The target is an F-box domain-containing protein from malvids, possibly a single domain of it: MGWELGPDWTELTQECLLDIFSRLSLEERWTGPMFVCKTWMNGCQDPSLNLVFDLETKFQSLPGSLSCWWSPEFGDKIDSVLRSVVDWSQGGLKEVRVSHCTDSSISYVAERCPNLEVLSVKYCPKVTDDSMLKIALMCPNLKELDISFSYKISCVCVDMVGKSCKSIQTFKRNLMDPAEVTKSVPSNYVEDPSIFLIYGNIDAYVIGKHMHQLKHLELRFSTLSNNGLAQLCEGCSNLEYLDLCGCNKLTSDGVTNSISNLKHLKEIKKPSFPAFII

The starting binder is a 72-residue miniprotein: MTKKQKKLRKKLRKKLKKKAKKEAKKGGTPSDVFFEVLKEELKKDPNLDLDVSLDVLRKFLTRTVIYGSFDD

The predicted pose of the binder on its target:
Amino acid sequence: MGWELGPDWTELTQECLLDIFSRLSLEERWTGPMFVCKTWMNGCQDPSLNLVFDLETKFQSLPGSLSCWWSPEFGDKIDSVLRSVVDWSQGGLKEVRVSHCTDSSISYVAERCPNLEVLSVKYCPKVTDDSMLKIALMCPNLKELDISFSYKISCVCVDMVGKSCKSIQTFKRNLMDPAEVTKSVPSNYVEDPSIFLIYGNIDAYVIGKHMHQLKHLELRFSTLSNNGLAQLCEGCSNLEYLDLCGCNKLTSDGVTNSISNLKHLKEIKKPSFPAFII
Amino acid sequence: MTKKQKKLRKKLRKKLKKKAKKEAKKGGTPSDVFFEVLKEELKKDPNLDLDVSLDVLRKFLTRTVIYGSFDD
Repeated sequence: MGWELGPDWTELTQECLLDIFSRLSLEERWTGPMFVCKTWMNGCQDPSLNLVFDLETKFQSLPGSLSCWWSPEFGDKIDSVLRSVVDWSQGGLKEVRVSHCTDSSISYVAERCPNLEVLSVKYCPKVTDDSMLKIALMCPNLKELDISFSYKISCVCVDMVGKSCKSIQTFKRNLMDPAEVTKSVPSNYVEDPSIFLIYGNIDAYVIGKHMHQLKHLELRFSTLSNNGLAQLCEGCSNLEYLDLCGCNKLTSDGVTNSISNLKHLKEIKKPSFPAFII
Repeated sequence: MTKKQKKLRKKLRKKLKKKAKKEAKKGGTPSDVFFEVLKEELKKDPNLDLDVSLDVLRKFLTRTVIYGSFDD
């Protein structure tokens, strides 16, 4: 008795299915409803449900230096899922928060998602300036960029974003606490640590030169100097939040002097300043 | 643009073109090339003209990634 087997859940209206599915996370939709029938699969793939690709909850705890999440196979899986959501969004994707992906999926996003407003690529050692150039040129409405712990994305990308993405309000370029690196990421995660001496003041220079509308800036464990900070604060006079935790080349006086002209500053995270010991 | 700035621009373009041919044989990325060039030049001259240098590097990256060419 085909039609007498009880309620046919595949006959729910698209509006009802979209309402039900909107209450699920992306991962919840991918593990169940996606595979029930064609009607439910199409509901999960509706563009209105695929405007945000956010795996931040999955990656909120660092996996440790030995995790399989650092493998090429895991990176390929993340890339594949992101490409699928890009396709389902039909160019409407506005927000991507991901780790462990590569240039392959970020280039795919840039080429197909011109209305992107948020990009977070934390802990992406295989995302480079090659894909980020495309983001800067093809996604001019970008409002938030987080490139924390992704060390193949250079100051040239920061320069490109500053010149091309004039709506940017939130920028994060956090570096790892040196004390936590060996627990948090594989050996060889940073091939040449001398690059961090370059990024500190050059990033500060570029940010101050181009990102005048910034409201929220995070530069934890940066190597910028007092002079770099002063120039940065002069250019970014609209800052409301500034995180300088772990910036050990700054002095208390240098920070105080540099932020004195930040009329809109609501919160600052200062580096720890050495007290006299002994 | 000053004479010193024109000289730096020519120097960087030549260096980038040379290293890009070498890096392409290794299968490296354009970003590997300009990281190496920028690091070397900053070691030689800590007062490197960043406006000129970043402009050259940005144009190099655009040509290599978007147009597939090292010329110019």

The target's site is largely helical. Nonpolar side chains such as Leu133, Val156, Ile198 and Ile202 lie among charged ones such as Asp130, Asp159 and Lys209, and the binder faces them with its second and third helices. Every structure and binding effect here is computed, so however plausible, none is a measurement.

Each variant makes substitutions in the binder and is compared with the template, the best design up to that point.

## Positions 42 and 54

What happens when leucine 42 goes to phenylalanine and leucine 54 to valine? The variant is a far poorer predicted binder. In the template, Leu42 in the second helix rests on the target's Ile198, while Leu54 in the third grazes Cys155, Val156, Asp159 and Val206. The variant has no reliable placement on the target, so the loss cannot be traced to either substitution.

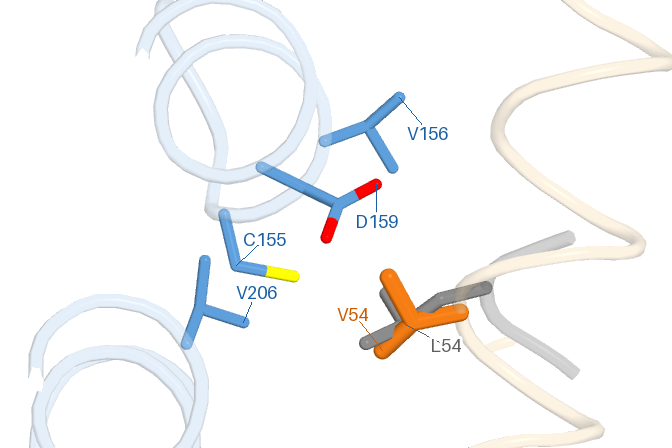
Leucine 54 to valine near the target's Cys155, Val156, Asp159 and Val206, with the old side chain gray, the new one orange and target residues blue. Each close-up shows one of several predicted models, with close polar atoms joined by dashes; only those that persist from model to model count as bonds in the text.

## Positions 35 and 54

How does phenylalanine 35 to tyrosine fare alongside leucine 54 to phenylalanine? The calculation disfavors the pair. Phe35, in the second helix, lies against the target's Lys152, Ser154 and Tyr199, but tyrosine shifts to Ile195 and Ile198. Phe54 presses on Cys155, Asp159, Ile202 and Val206. The binder's Val65 gains the target's Lys134, while Leu42 loses Ile198 and Leu50 loses Ile202. The added bulk may displace neighboring packing.

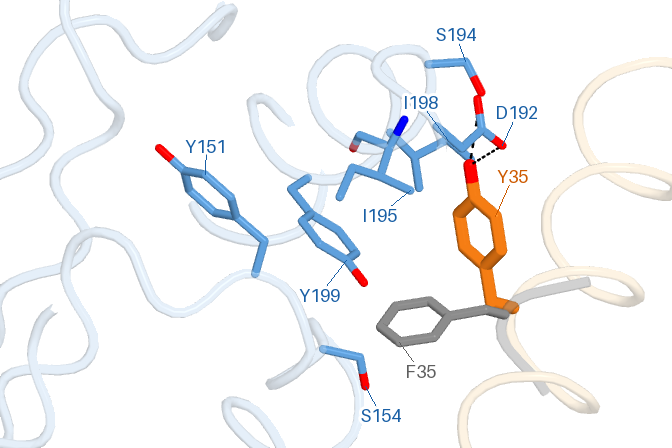
Phenylalanine 35 to tyrosine, with target residues including Ser154, Ile195, Ile198 and Tyr199.

## Position 62

What does threonine 62 to tryptophan do in the third helix? It gives a poorer predicted binder. Threonine only brushes the target's Leu133, whereas tryptophan reaches Leu137. A large ring against a leucine is chemically reasonable, and the contacts do not explain the decline.

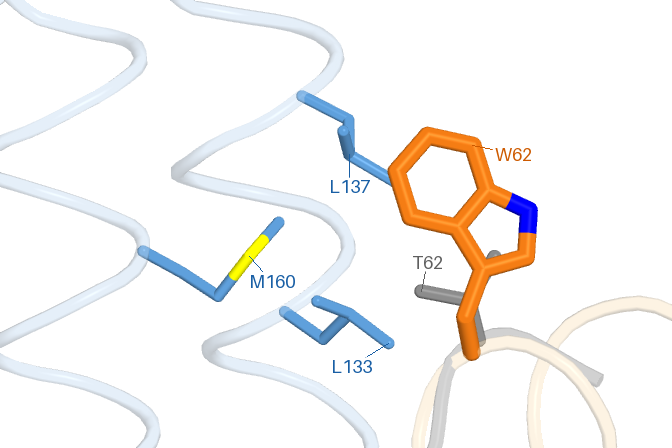
Threonine 62 to tryptophan beside the target's Leu133, Leu137 and Met160.

## Positions 61 and 66

How does the calculation treat leucine 61 to tyrosine with isoleucine 66 to glutamate? It disfavors the variant. Both template residues, in the third helix, lean on the target's Leu133, with Leu61 also meeting Asp129 and Ile66 meeting Leu137. The variant's position is uncertain, but a hydroxyl-bearing ring and a negative charge may be ill suited to covering these leucines.

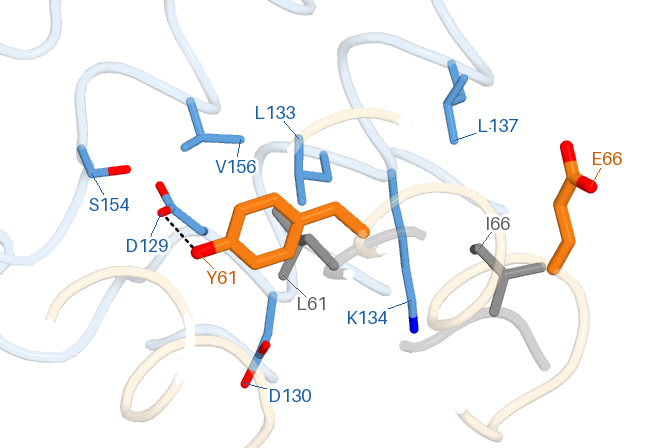
Leucine 61 to tyrosine and isoleucine 66 to glutamate, with target residues including Asp129, Leu133 and Leu137.

## Position 54

What follows from leucine 54 to histidine alone? Predicted binding is much poorer, and no dependable arrangement of the complex emerges. Leucine's light touch on the target's Cys155, Val156, Asp159 and Val206 thus seems to matter. Since variants carrying valine or phenylalanine also fall behind, this mostly nonpolar spot may need leucine's shape as well as its hydrophobicity.

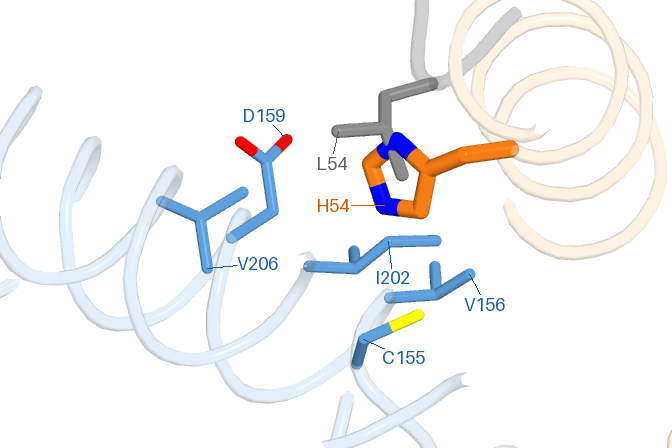
Leucine 54 to histidine among the target's Cys155, Val156, Asp159, Ile202 and Val206.

## Positions 51 and 61

What comes of pairing aspartate 51 to serine with leucine 61 to tyrosine? This variant is strongly disfavored by the calculation. Asp51, in the third helix, hydrogen-bonds to the target's Tyr205 and forms a salt bridge with Lys209, which neutral serine cannot do. With no settled model of the complex, that loss cannot be separated from the effect of replacing Leu61 against Asp129 and Leu133.

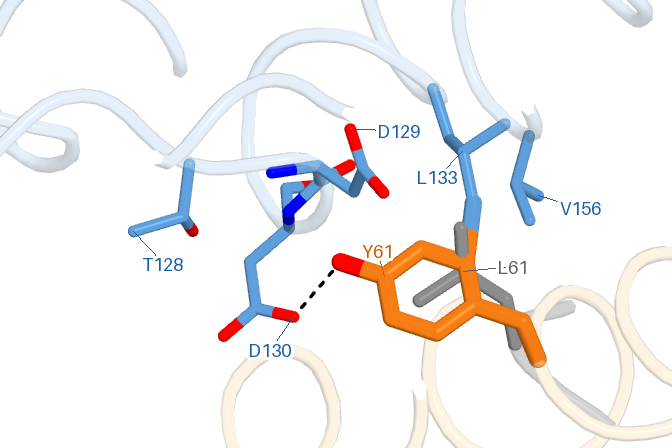
Leucine 61 to tyrosine near the target's Thr128, Asp129, Asp130, Leu133 and Val156.

## Positions 42 and 65

Where do leucine 42 to glutamine and valine 65 to isoleucine lead? They yield a much poorer predicted binder that cannot be placed with confidence. Glutamine puts a polar amide where Leu42 meets the target's Ile198. Isoleucine enlarges Val65, which sits in the third helix against Asp130 and Leu133. Either could be responsible.

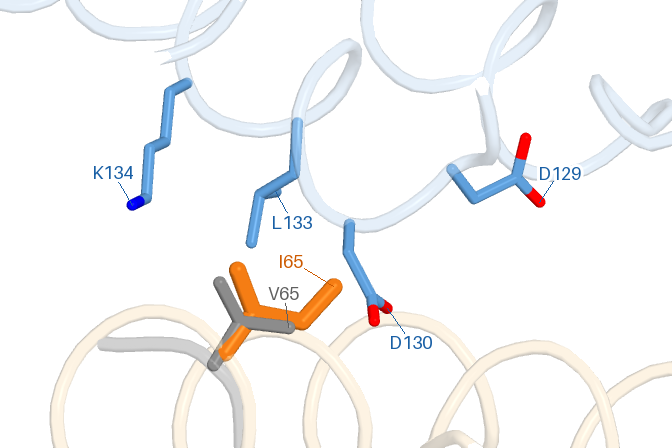
Valine 65 to isoleucine, overlaid on the template's pose, with the target's Asp129, Asp130, Leu133 and Lys134.

## Position 32

What is the effect of aspartate 32 to tryptophan in the second helix? The calculation favors it, and the variant becomes the template. Aspartate scarcely reaches the target's Lys152, while tryptophan lies against Tyr151, Lys152 and Ile195. Its broad ring probably covers nonpolar surface there, including the lysine's hydrocarbon stem.

Other binder residues adjust. Phe35 gains the target's Cys155 and Ile198, Leu54 settles onto Val156, and Phe34 leaves Asp129, Ser154 and Val156.

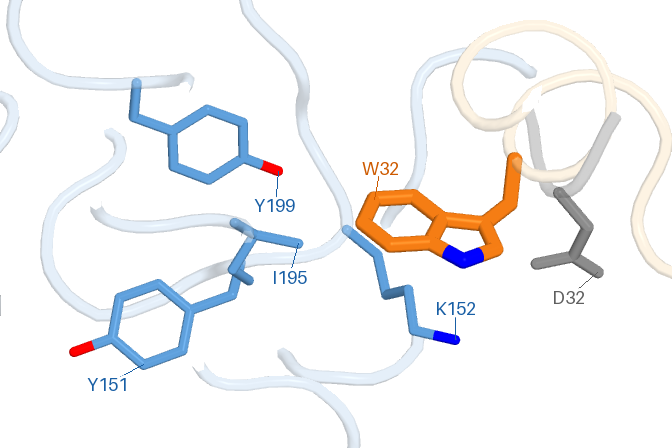
Aspartate 32 to tryptophan with the target's Tyr151, Lys152, Ile195 and Tyr199.

## Positions 30 and 51

How do proline 30 to alanine and aspartate 51 to asparagine compare with this template? Together they make a poorer predicted binder. Pro30, in a loop, skims the target's Asp130, and alanine keeps no lasting contact. Asn51 hydrogen-bonds to Tyr205 and Lys209 but lacks the charge for a salt bridge. Amid other shifts in packing, the binder's Ser31 loses a hydrogen bond to Asp130. Either polar loss could contribute.

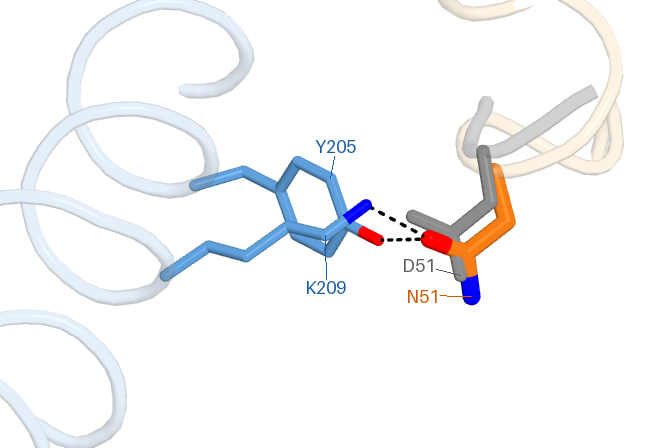
Aspartate 51 to asparagine facing the target's Tyr205 and Lys209.

## Positions 31 and 62

What about serine 31 to leucine with threonine 62 to tyrosine? The calculation heavily disfavors them. Ser31, in the second helix, hydrogen-bonds to both the side chain and backbone of the target's Asp130, and leucine has no hydroxyl to offer. Tyrosine adds bulk where Thr62 lightly meets Leu133, Leu137 and Met160. The variant finds no clear position, so both explanations remain tentative.

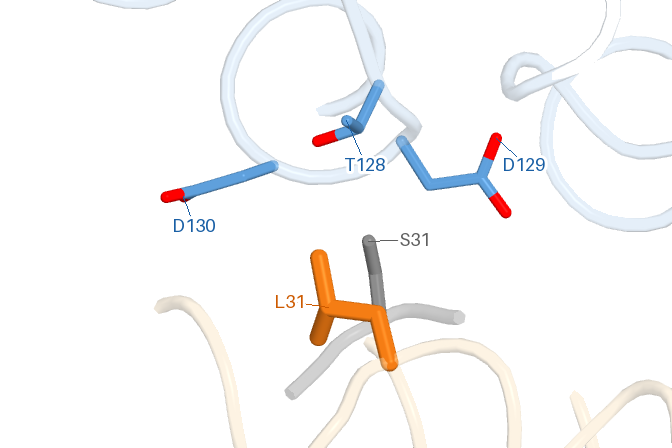
Serine 31 to leucine beside the target's Thr128, Asp129 and Asp130.

## Positions 38 and 50

What results from leucine 38 to phenylalanine plus leucine 50 to isoleucine? The variant is a better predicted binder, and both substitutions enter the template. Leu38, in the second helix, hardly touches the target's Cys155, whereas phenylalanine extends to Ile202. In the third helix, Ile50 keeps leucine's contacts with Ile202 and Tyr205. Fuller nonpolar cover of Ile202 may explain the gain, though neither substitution is tested alone.

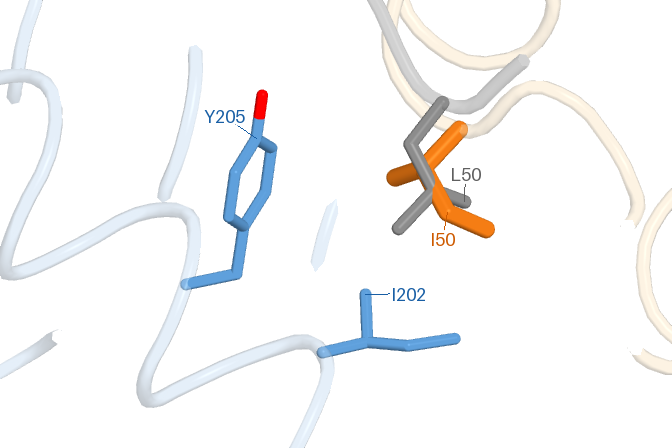
Leucine 50 to isoleucine against the target's Ile202 and Tyr205.

## Positions 32 and 58

How does tryptophan 32 to aspartate combine with arginine 58 to tryptophan? The result is a far poorer predicted binder. Asp32 holds no steady contact, giving up the target's Tyr151, Lys152 and Ile195. In the third helix, Trp58 keeps arginine's packing on Met160 and removes a positive charge near Lys163, but forfeits the salt bridge to Asp159.

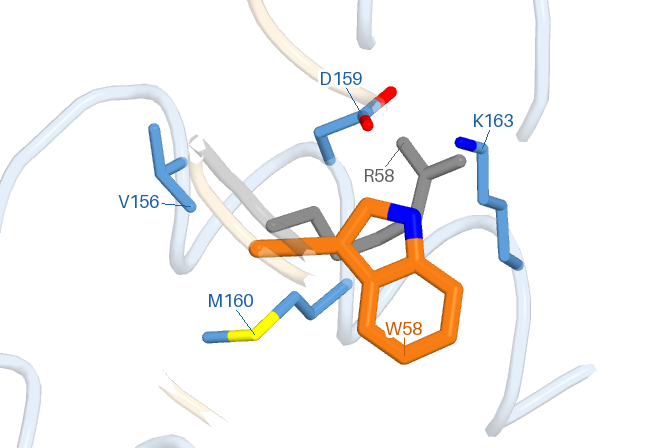
Arginine 58 to tryptophan near the target's Val156, Asp159, Met160 and Lys163.

## Position 32

What does tryptophan 32 to aspartate do by itself? It is disfavored by the calculation. The ring's packing on the target's Tyr151, Lys152 and Ile195 shrinks to a glancing contact with Lys152, supporting the value of nonpolar bulk here. The drop is smaller than in the previous variant, which suggests that replacing the binder's Arg58 carries its own cost.

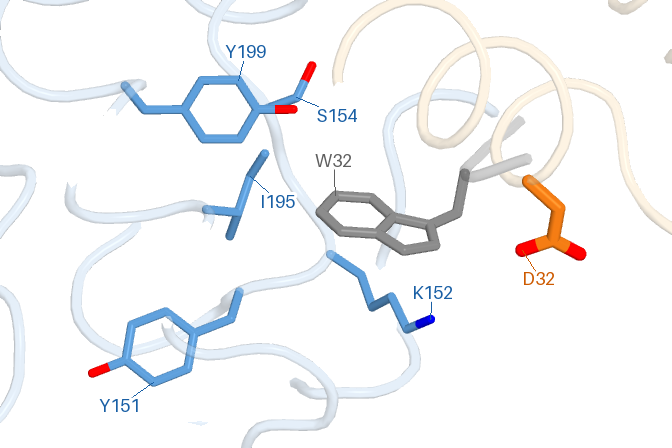
Tryptophan 32 to aspartate with the target's Tyr151, Lys152, Ser154, Ile195 and Tyr199.

## Positions 30 and 57

How do proline 30 to asparagine and leucine 57 to methionine fare? The calculation favors this variant, which takes over as template. Asn30 grazes the target's Asp130 as proline does, and Met57, in the third helix, stays on Val156. The new packing appears elsewhere: the binder's Phe35 against Val156, Leu42 against Ile202 and Arg58 against Asp159. More flexible residues may let the helices seat more closely, but the credit cannot be divided.

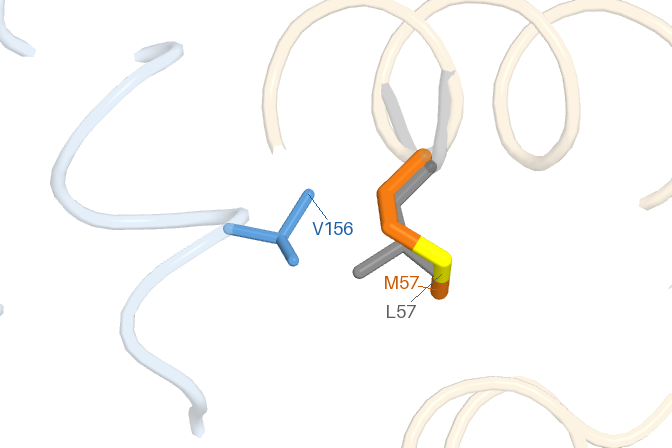
Leucine 57 to methionine against the target's Val156.

## Positions 39 and 66

What happens with lysine 39 to asparagine and isoleucine 66 to phenylalanine? The pair gives a poorer predicted binder. Lys39, in the second helix, forms a salt bridge with the target's Asp192 and lies along Ile195 and Ile198. Shorter, neutral asparagine retains only Ile198. Phe66 keeps Lys134 but trades Leu133 for Leu137 and Met138. The binder's Ser31 also loses a hydrogen bond to Thr128, and Trp32 slips off Tyr151. These losses apparently outweigh the new packing.

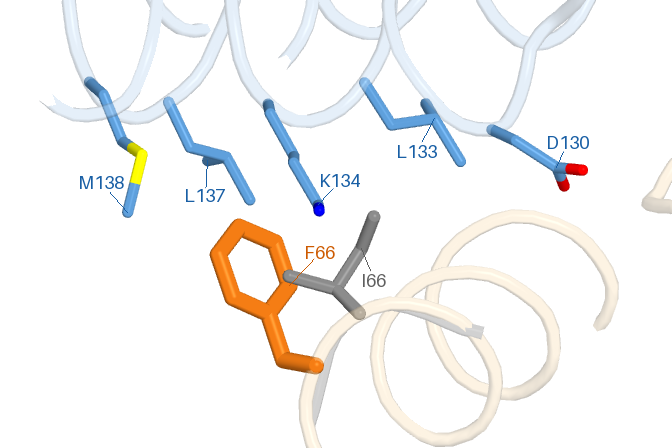
Isoleucine 66 to phenylalanine with the target's Asp130, Leu133, Lys134, Leu137 and Met138.

## Position 54

What is the outcome of leucine 54 to glycine? Predicted binding falls sharply, and the complex has no trustworthy model. Leu54 now rests on the target's Val156 and Asp159. Glycine removes that side chain and may also loosen the helix. As with the other replacements here, leucine's particular fit seems hard to reproduce.

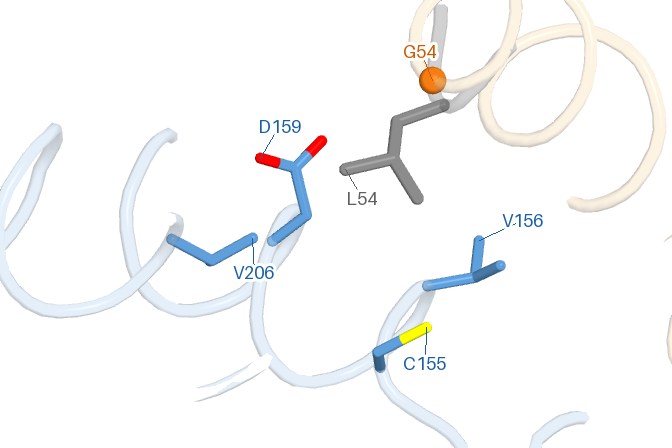
Leucine 54 to glycine, overlaid on the template's pose, with the target's Cys155, Val156, Asp159 and Val206.

## What the predictions favor

The best design is the template carrying Asn30, Trp32, Phe38, Ile50 and Met57: MTKKQKKLRKKLRKKLKKKAKKEAKKGGTNSWVFFEVFKEELKKDPNLDIDVSLDVMRKFLTRTVIYGSFDD

It is a far better predicted binder than the starting design, and its interface is modelled with confidence.

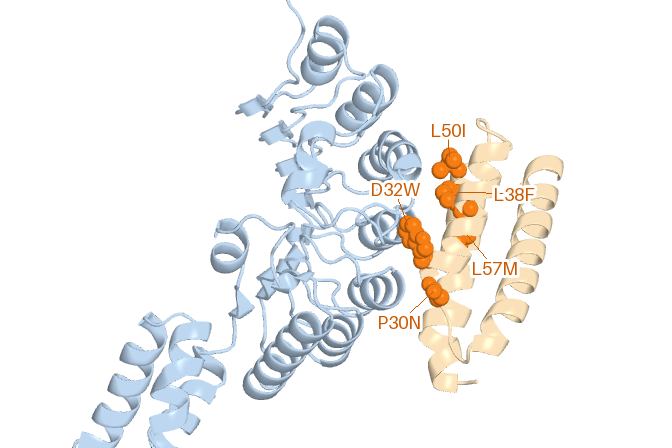
The final complex, with the target pale blue, the binder pale orange and side chains that differ from the start as orange spheres.

The predictions favor a fitted nonpolar core. The binder's Trp32 covers the target's Tyr151, Lys152 and Ile195, and Phe35 covers Ser154 through Val156 and Tyr199. Phe38, Leu42 and Ile50 gather around Ile202, Leu54 and Met57 meet Val156, and Leu61 and Ile66 rest on Leu133.

Around that core, they favor matched polar partners: a small hydroxyl at binder position 31 for the target's Thr128 and Asp130, long positive side chains at 39 and 58 for Asp192 and Asp159, and a carboxylate at 51 for Tyr205 and Lys209. The evidence for these comes from paired substitutions, so it is less direct.

The calculation disfavors replacing the binder's Leu54, returning position 32 to aspartate and placing a large aromatic at 62. It also disfavors the variants that break salt bridges or put more polar side chains at 42, 61 or 66.